# Reshaping a helical minibinder against a DUF5655 protein

The target is a DUF5655 domain-containing protein from Candidatus Woesebacteria, possibly just one domain of it: MTVKINKQSSYPLDYHFRGERVNMKPLFDDLTTKLVKEIDFEYKIGKAYIGLIHTLVFAALRIQTSKIIVEFVARKQFKSPRINKVKHFQKQRWAYFVDIKESKDIDKGLIDWIKQSYE

The starting binder has 85 residues: QLTLKEEIKQLKKELKEAKERLEREKGKAPSKETLKTVRELNKKVEDFYLNHIEEYEKEADQLKSQIFKIEDTAEIMEERAKRNQ

Backbone model:
Amino acid sequence: MTVKINKQSSYPLDYHFRGERVNMKPLFDDLTTKLVKEIDFEYKIGKAYIGLIHTLVFAALRIQTSKIIVEFVARKQFKSPRINKVKHFQKQRWAYFVDIKESKDIDKGLIDWIKQSYE
Amino acid sequence: QLTLKEEIKQLKKELKEAKERLEREKGKAPSKETLKTVRELNKKVEDFYLNHIEEYEKEADQLKSQIFKIEDTAEIMEERAKRNQ
């Protein structure tokens, strides 16, 4: 099952899996498979991040050599030991950052966080 | 084609203009033209974020903060207009 690449993408998807980052492709594919069961979206591929878009970008992925950083947005505060970075843009606007390193990290909690950003 | 510094300056100018346009519409729902402008600016800020966040993180975050403030203002104006109908 594949996700459509948004026409406004600046880079091909494979760009993000060059070199040692190729090791993260199976994890990315697993994430994609789980997300498409819950959410209708496209990938908008930028130079730095892979955006998840449905009308607007609601989440982003940064592919590294040994992990994928998942960014999602929210209009309320969350607190979890899994969140390792928070950006507060203004009163009701936060971005949260979660690392995934293996398939077990892609659990219902993570999917629900991404899904609420979609909604 | 603008340099990145010029692109940031242009985006900040457009964001300021969009904010001013919303202020001129205070007391009513934002016009369709204003909402379209805000949506197009959001897309430009998102493009800048996805492409340049690694090198221009502070600037990208500032642009996001600015567009979010504008969007929140527009939402409040729409909400108030619906309550007054």
């Amino acid at each position: 099952m594949t996700v459509k690449i948004n026409k406004q993408s600046s880079y091909p998807l494979d760009y993000h899996f060059r070199g040692e980052r190729v090791n993260m492709k199976p994890l990315f594919d697993d994430l994609t498979t789980k997300l498409v069961k819950e959410i209708d979206f496209e990938y908008k591929i930028g130079k730095a991040y892979i955006g998840l878009i449905h009308t607007l970008v609601f989440a982003a992925l940064r592919i590294q050599t040994s992990k994928i950083i998942v960014e999602f947005v929210a209009r309320k505060q969350f607190k979890s030991p899994r969140i390792n970075k928070v950006k507060h843009f203004q009163k009701q606007r936060w971005a949260y950052f979660v690392d995934i390193k293996e398939s077990k990290d892609i659990d219902k909690g993570l999917i629900d966080w991404i899904k609420q950003s979609y909604e | 084609q603008l340099t990145l510094k010029e692109e940031i300056k242009q985006l900040k100018k457009e964001l300021k203009e969009a904010k001013e346009r919303l202020e001129r519409e205070k007391g009513k729902a934002p016009s369709k033209e204003t909402l379209k402008t805000v949506r197009e600016l959001n897309k430009k800020v998102e493009d800048f974020y996805l492409n340049h966040i690694e090198e221009y993180e502070k600037e990208a975050d500032q642009l996001k903060s600015q567009i979010f403030k504008i969007e929140d203002t527009a939402e409040i104006m729409e909400e108030r207009a619906k309550r007054n109908q």

The binder's second helix lies against the target's Lys44 to Val57 region and Arg62. Its third helix runs along the target's Lys85 to Arg93 stretch and reaches Arg75. All structures and binding verdicts here come from computation, with no experiment behind them.

Each variant is built on the incumbent, the best design so far, and compared with it. Replacements are always in the binder.

## Aspartate in place of Glu57, tyrosine in place of Ser65

Glu57 forms salt bridges with target Lys85 and Lys87, while Ser65 hydrogen-bonds to the backbone of target Phe89. The pair of replacements is predicted to be deleterious.

Asp57, probably too short, makes no lasting contact. Tyr65 packs against target Phe89 and Gln90 but lacks the hydrogen bond.

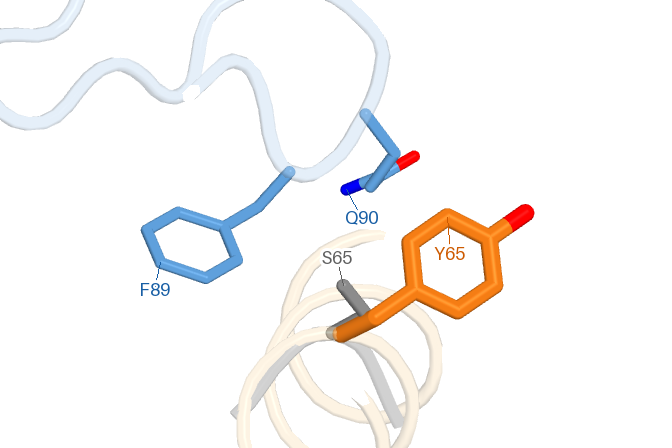
Tyrosine (orange, new) in place of Ser65 (gray, old), with target Phe89 and Gln90 (blue). These views use one predicted model apiece and draw its polar contacts as dashes; only those that persist from model to model count as bonds in the text.

## Tryptophan in place of Glu46, tyrosine in place of Lys69

Glu46 touches target Leu56 and Val57 and hydrogen-bonds to the latter's backbone. Lys69 rests on target Gln90. Predicted binding is essentially unchanged, and the incumbent stays.

Trp46 keeps only the Val57 packing, and Tyr69 grazes Gln90. New contacts, including a salt bridge from binder Lys64 to target Glu71, may compensate.

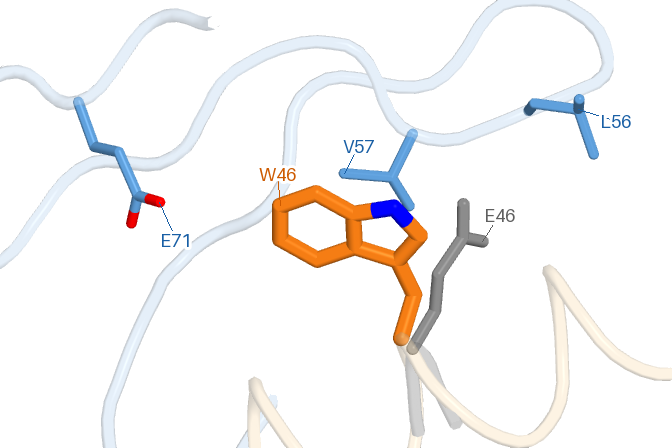
Tryptophan in place of Glu46, with target Leu56, Val57 and Glu71.

## Lysine in place of Glu54, valine in place of Lys64, serine in place of Lys69

Glu54 touches target Ala48 and pairs with target Arg62. Lys64 and Lys69 lie against target Phe89 and Gln90, respectively. Predicted binding is far weaker.

The variant has no reliable bound pose. Lysine facing arginine suggests charge repulsion, though the other replacements could contribute.

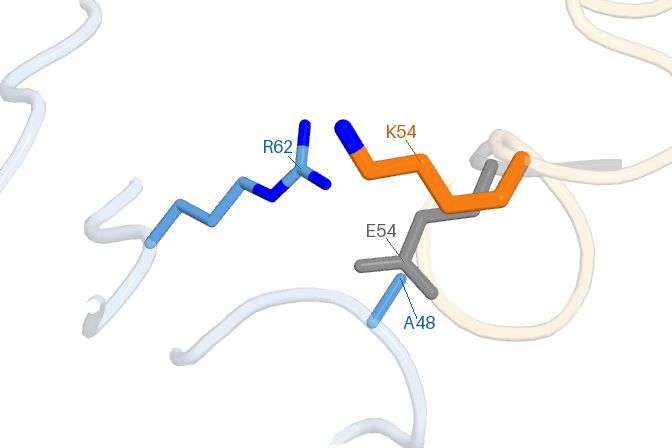
Lysine in place of Glu54, overlaid on the incumbent's pose, with target Ala48 and Arg62.

## Phenylalanine in place of Tyr49, arginine in place of Glu54

Binder Tyr49 packs against the target's own Tyr49 and hydrogen-bonds to target Glu71. Glu54 is target Arg62's partner. This combination is predicted to be severely damaging.

No convincing complex emerges. Losing the hydroxyl and reversing the charge are both plausible causes.

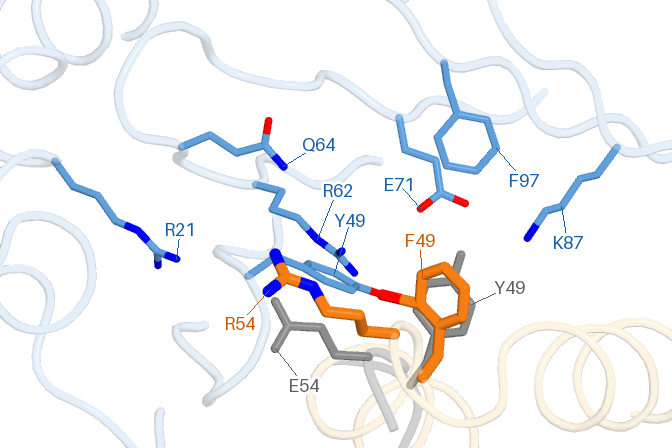
Phenylalanine in place of Tyr49 and arginine in place of Glu54, with target Tyr49, Arg62 and Glu71.

## Asparagine in place of Asp47, glutamate in place of Phe68

Asp47 makes a salt bridge with target Lys44, and Phe68 lies against target Phe89 and Arg93. Together, the replacements are predicted to be highly deleterious.

The binder's placement becomes uncertain. It may miss the charge at 47, the ring at 68, or both.

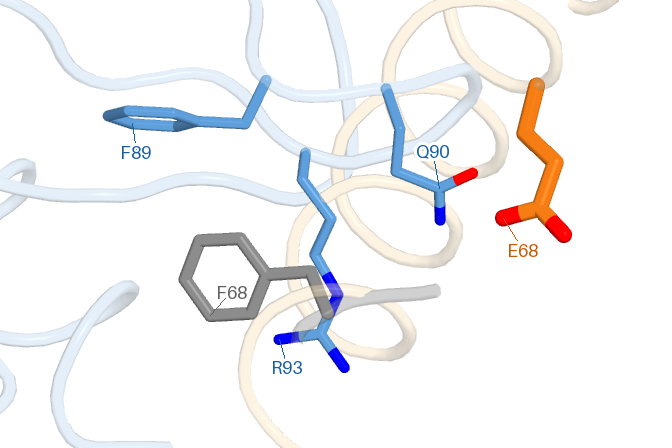
Glutamate in place of Phe68, overlaid on the incumbent's pose, with target Phe89, Gln90 and Arg93.

## Threonine in place of Leu50, leucine in place of Ile53

Leu50 nestles among target Lys44, Tyr49 and Gly51, its backbone hydrogen-bonded to that of target Lys47, Ala48 and Tyr49. Ile53 also touches target Tyr49. Predicted binding is much weaker.

Leu53 keeps its contact. Thr50 hydrogen-bonds to target Tyr49, but of the backbone links only Ala48's survives, and binder Tyr49 loses target Glu71. A small polar residue may seat this loop poorly.

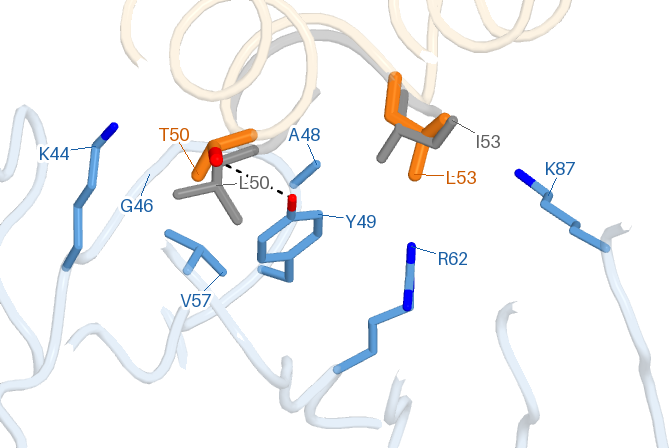
Threonine in place of Leu50 and leucine in place of Ile53, with target Lys44, Gly46, Ala48 and Tyr49.

## Tyrosine in place of Glu54, aspartate in place of Glu71

Binder Glu54 and Glu71 form salt bridges with target Arg62 and Arg93, respectively. The change is predicted to be neutral and is not kept.

Asp71 hardly reaches Arg93. Tyr54 hydrogen-bonds to Arg62 and the backbone of target Ala48, and packs against target Tyr49. These contacts can apparently stand in for a negative charge.

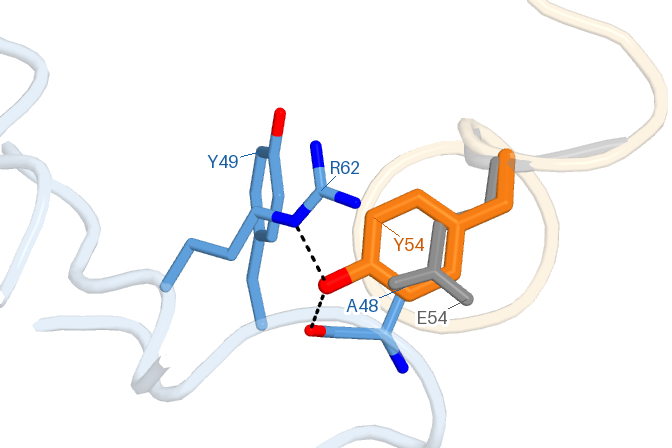
Tyrosine in place of Glu54, with target Ala48, Tyr49 and Arg62.

## Alanine in place of Lys64, leucine in place of Phe68

Both original residues press against target Phe89, and Phe68 also meets target Arg93. The variant is predicted to be strongly deleterious.

No dependable pose is found. Shrinking both side chains probably leaves Phe89 poorly covered.

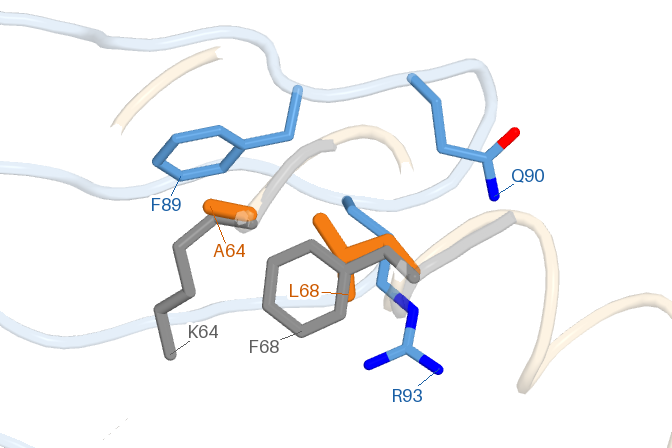
Alanine in place of Lys64 and leucine in place of Phe68, overlaid on the incumbent's pose, with target Phe89 and Arg93.

## Phenylalanine in place of Asn51, isoleucine in place of Phe68

Asn51 hydrogen-bonds to the backbone of target Lys47, while Phe68 contacts target Phe89 and Arg93. Predicted binding is again far weaker.

The complex cannot be modelled with confidence. Phenylalanine cannot supply asparagine's hydrogen bond, and isoleucine offers no flat aromatic face. Either could matter.

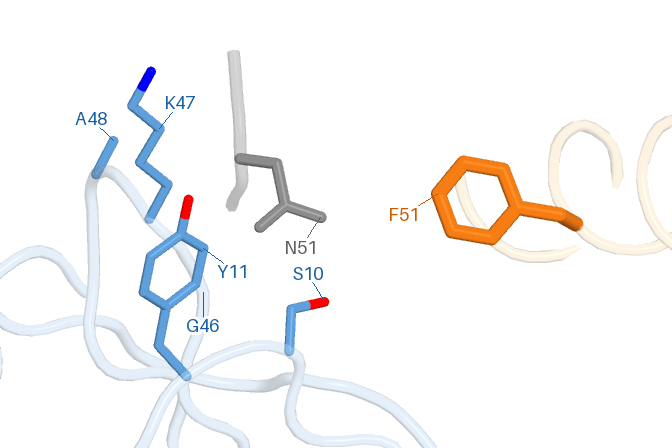
Phenylalanine in place of Asn51, overlaid on the incumbent's pose, with target Tyr11, Lys47 and Ala48.

## Phenylalanine in place of Glu46, isoleucine in place of Leu50, arginine in place of Lys64

Glu46 contacts target Leu56 and Val57, Leu50 holds the loop around target Ala48, and Lys64 touches target Phe89. All three together are predicted to be tolerated, without displacing the incumbent.

Phe46 retains only Val57 packing. Ile50 preserves the backbone hydrogen bonds, and Arg64 keeps Phe89 while pairing with target Glu71. Similar size and chemistry probably suffice at 50 and 64.

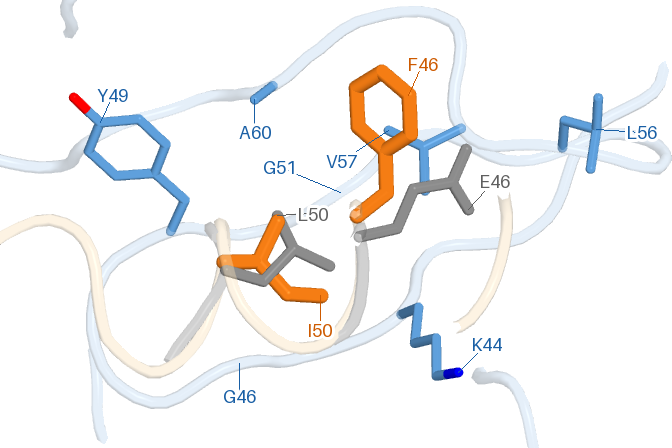
Isoleucine in place of Leu50 and phenylalanine in place of Glu46, with target Lys44, Tyr49, Leu56 and Val57.

## Valine in place of Ser65, threonine in place of Asp72

Ser65 bonds to target Phe89's backbone. Asp72 hydrogen-bonds to target Gln90 and pairs with target Arg93. These replacements are predicted to be damaging.

Val65 only packs on Phe89, and Thr72 keeps the Gln90 bond without the salt bridge. The missing polar links are the likely cost.

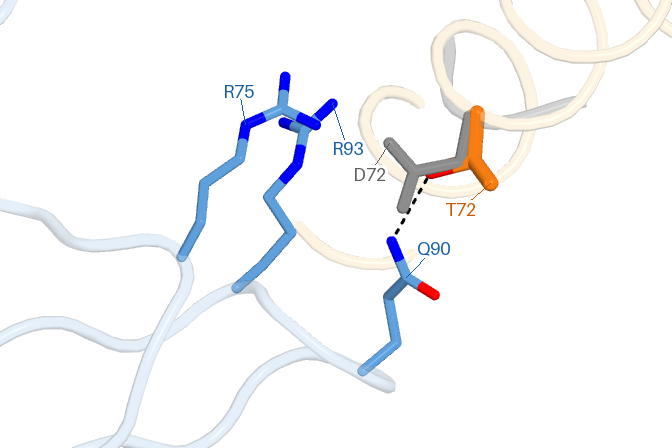
Threonine in place of Asp72, with target Arg75, Gln90 and Arg93.

## Lysine in place of Glu54, isoleucine in place of Asp72

The two acids pair with target Arg62 and Arg93, respectively. Predicted binding is drastically weaker.

There is no trustworthy pose, perhaps because each helix gives up a salt bridge and Lys54 repels Arg62.

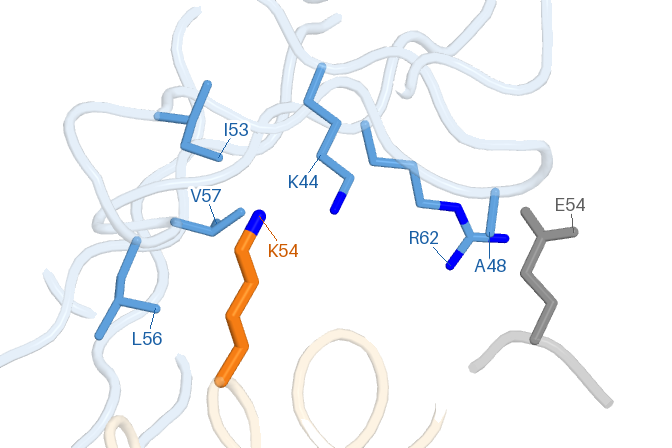
Lysine in place of Glu54, overlaid on the incumbent's pose, with target Ala48 and Arg62.

## Glutamine in place of Glu46, aspartate in place of Glu54

Glu46 lies against target Leu56 and Val57, bonding to the latter's backbone. Glu54 meets target Ala48 and Arg62. This pair is predicted to be beneficial, and the variant becomes the incumbent.

Gln46 keeps its predecessor's contacts, and Asp54 keeps the Arg62 salt bridge while leaving Ala48. Binder Lys43 now touches target Leu56, and binder Tyr49 gains a hydrogen bond to target Lys87. A neutral amide may suit the hydrophobic patch better, but neither replacement is tested alone.

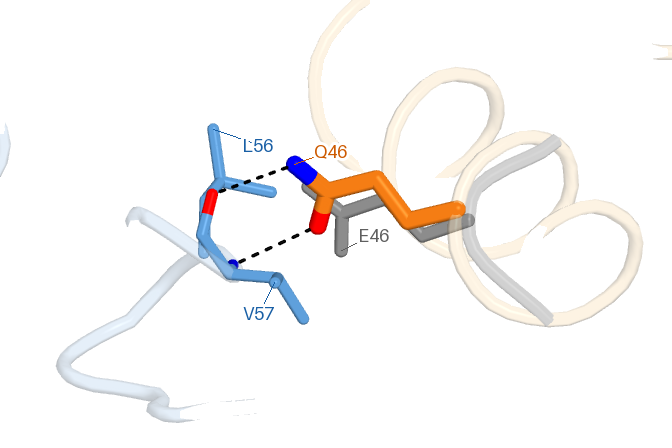
Glutamine in place of Glu46, with target Leu56 and Val57.

## Leucine in place of Arg39, valine in place of Ile53, tyrosine in place of Phe68

Arg39 only brushes target Thr55 and Leu56. Ile53 touches target Tyr49, and Phe68 touches target Phe89 and Arg93. Predicted binding is stronger, so all three replacements join the incumbent.

Leu39 packs against Thr55 and Leu56, although binder Lys43 loses Leu56. Val53 and Tyr68 keep the earlier contacts. Better hydrophobic packing at 39 is a plausible explanation, but the credit cannot be divided.

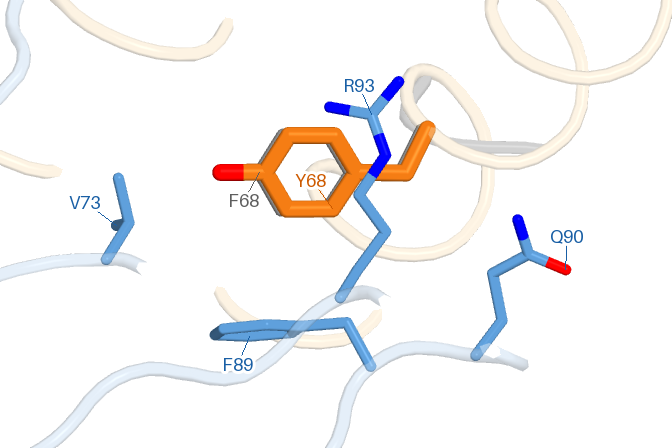
Tyrosine in place of Phe68, with target Val73, Phe89, Gln90 and Arg93.

## Leucine in place of Val53, glutamate in place of Asp61, proline in place of Glu71

Val53 touches target Tyr49, Asp61 contacts target Lys87 and Phe89, and binder Glu71 pairs with target Arg93. The set is predicted to be very damaging.

Leu53 and Glu61 preserve their contacts, but Pro71 makes no stable one, and binder Asp72 loses its bond to target Gln90. Proline may distort the helix, though Leu53 also appeared in an earlier poor variant.

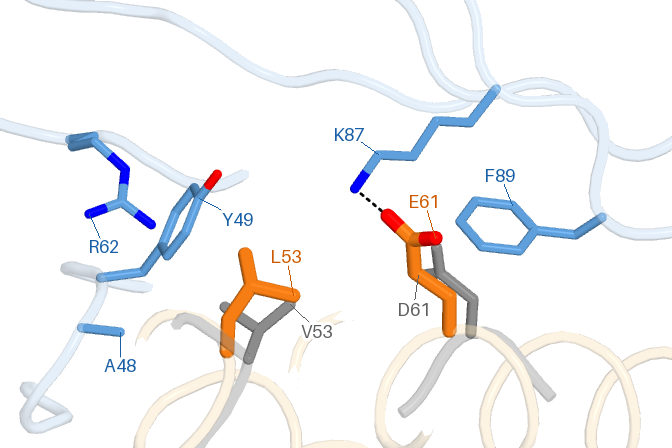
Leucine in place of Val53 and glutamate in place of Asp61, with target Tyr49, Lys87 and Phe89.

## Aspartate in place of Asn42, serine in place of Leu50

Asn42 rests on target Leu56. Leu50 packs against target Lys44 and Gly51 and bonds to the loop's backbone. The result is predicted to be deleterious.

Asp42 still touches Leu56. Ser50 loses leucine's packing partners and the backbone bond to target Tyr49, and binder Tyr49 lets go of target Glu71. As with threonine, missing hydrophobic bulk is the likely problem.

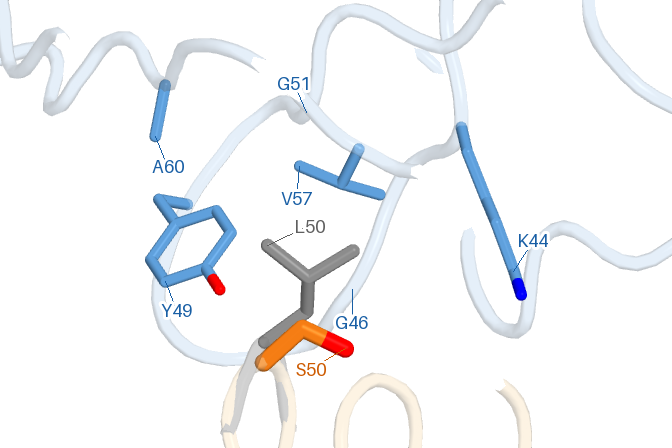
Serine in place of Leu50, with target Lys44, Tyr49 and Gly51.

## Alanine in place of Asp54, glutamate in place of Lys64

Asp54 pairs with target Arg62, and Lys64 leans on target Phe89. Predicted binding is substantially weaker.

The binder finds no well-defined position. Alanine offers Arg62 no polar partner, and Glu64 may be repelled by target Glu71.

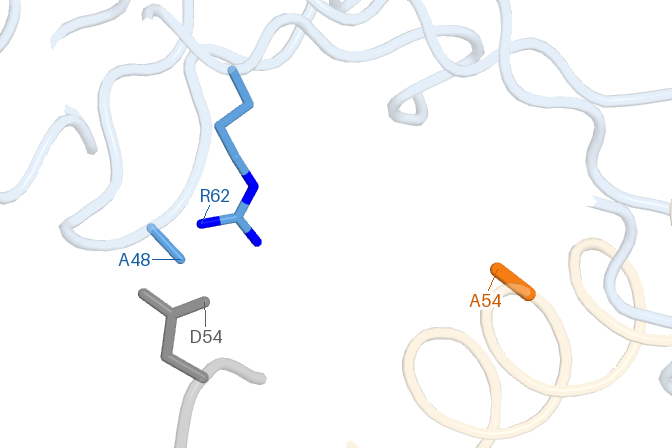
Alanine in place of Asp54, overlaid on the incumbent's pose, with target Ala48 and Arg62.

## Isoleucine in place of Ser65, leucine in place of Asp72

Ser65 bonds to target Phe89's backbone, while Asp72 engages target Gln90 and Arg93. Exchanging both is predicted to be damaging.

Ile65 only packs on Phe89, Leu72 skims Gln90, and binder Tyr49 loses target Tyr49 and Glu71. Hydrocarbon side chains seem poor substitutes for these polar links.

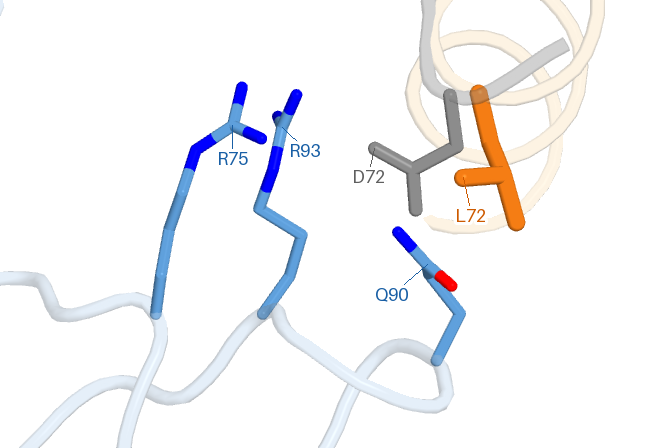
Leucine in place of Asp72, with target Arg75, Gln90 and Arg93.

## Asparagine in place of Gln46, aspartate in place of Leu50, isoleucine in place of Glu75

Gln46 contacts target Leu56 and Val57, Leu50 anchors the neighboring loop, and Glu75 pairs with target Arg75 and Arg93. The trio is predicted to be severely deleterious.

Asn46 and Ile75 make only glancing contacts. Asp50 gains a salt bridge to target Lys44 but loses leucine's packing, and binder Tyr49 again loses target Glu71. The new charge pair apparently cannot offset these losses.

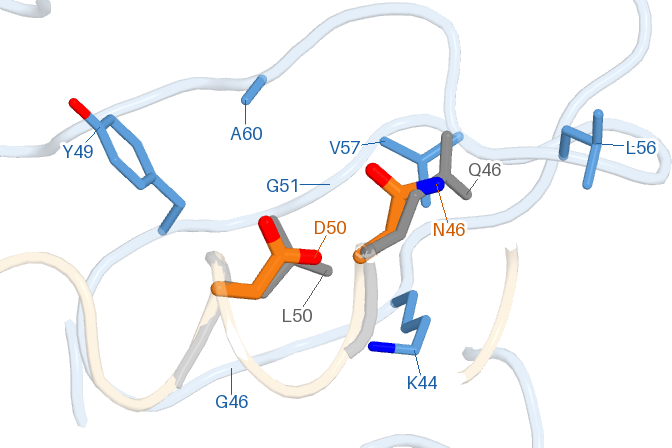
Aspartate in place of Leu50 and asparagine in place of Gln46, with target Lys44, Tyr49, Leu56 and Val57.

## The resulting design

The best design carries Leu39, Gln46, Val53, Asp54 and Tyr68. Its interface is modelled with confidence, and its predicted binding is stronger than at the start.

Its sequence is: QLTLKEEIKQLKKELKEAKERLEREKGKAPSKETLKTVLELNKKVQDFYLNHVDEYEKEADQLKSQIYKIEDTAEIMEERAKRNQ

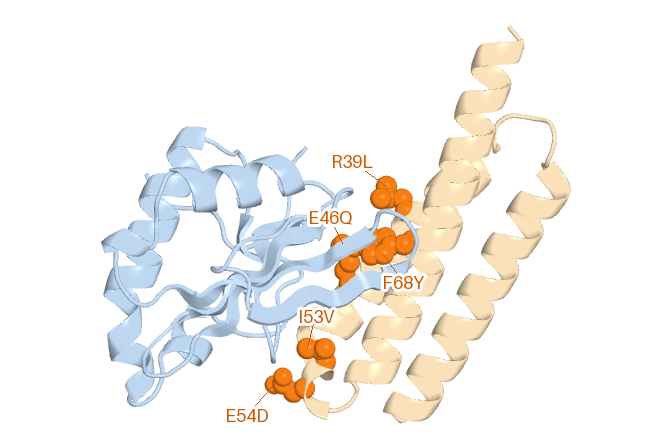
The final complex, with the target pale blue, the binder pale orange and the changed side chains as orange spheres.

## What this target wants from a binder

Every variant combines replacements, so preferences at single positions are inferences.

On the second helix, the predictions favor leucine or isoleucine at 50, against the loop around target Ala48, and a tyrosine at 49 that reaches target Glu71. Position 54 needs a partner for target Arg62: an acid or a hydrogen-bonding tyrosine. Leu39 and Gln46 suit the patch around target Leu56, although 46 also accepts aromatic residues. Valine or isoleucine fits at 53.

On the third helix, they favor surrounding target Phe89 with lysine or arginine at 64, serine at 65 and an aromatic ring at 68. Acids at binder positions 57, 61, 72 and 75 complement the target's lysines and arginines, as does Asp47 on the second helix.

The predictions argue against positive charge or alanine at 54, small polar residues at 50, short or acidic residues at 64, bulky residues at 65, losing the ring at 68 or the charge at 72, and proline within the third helix.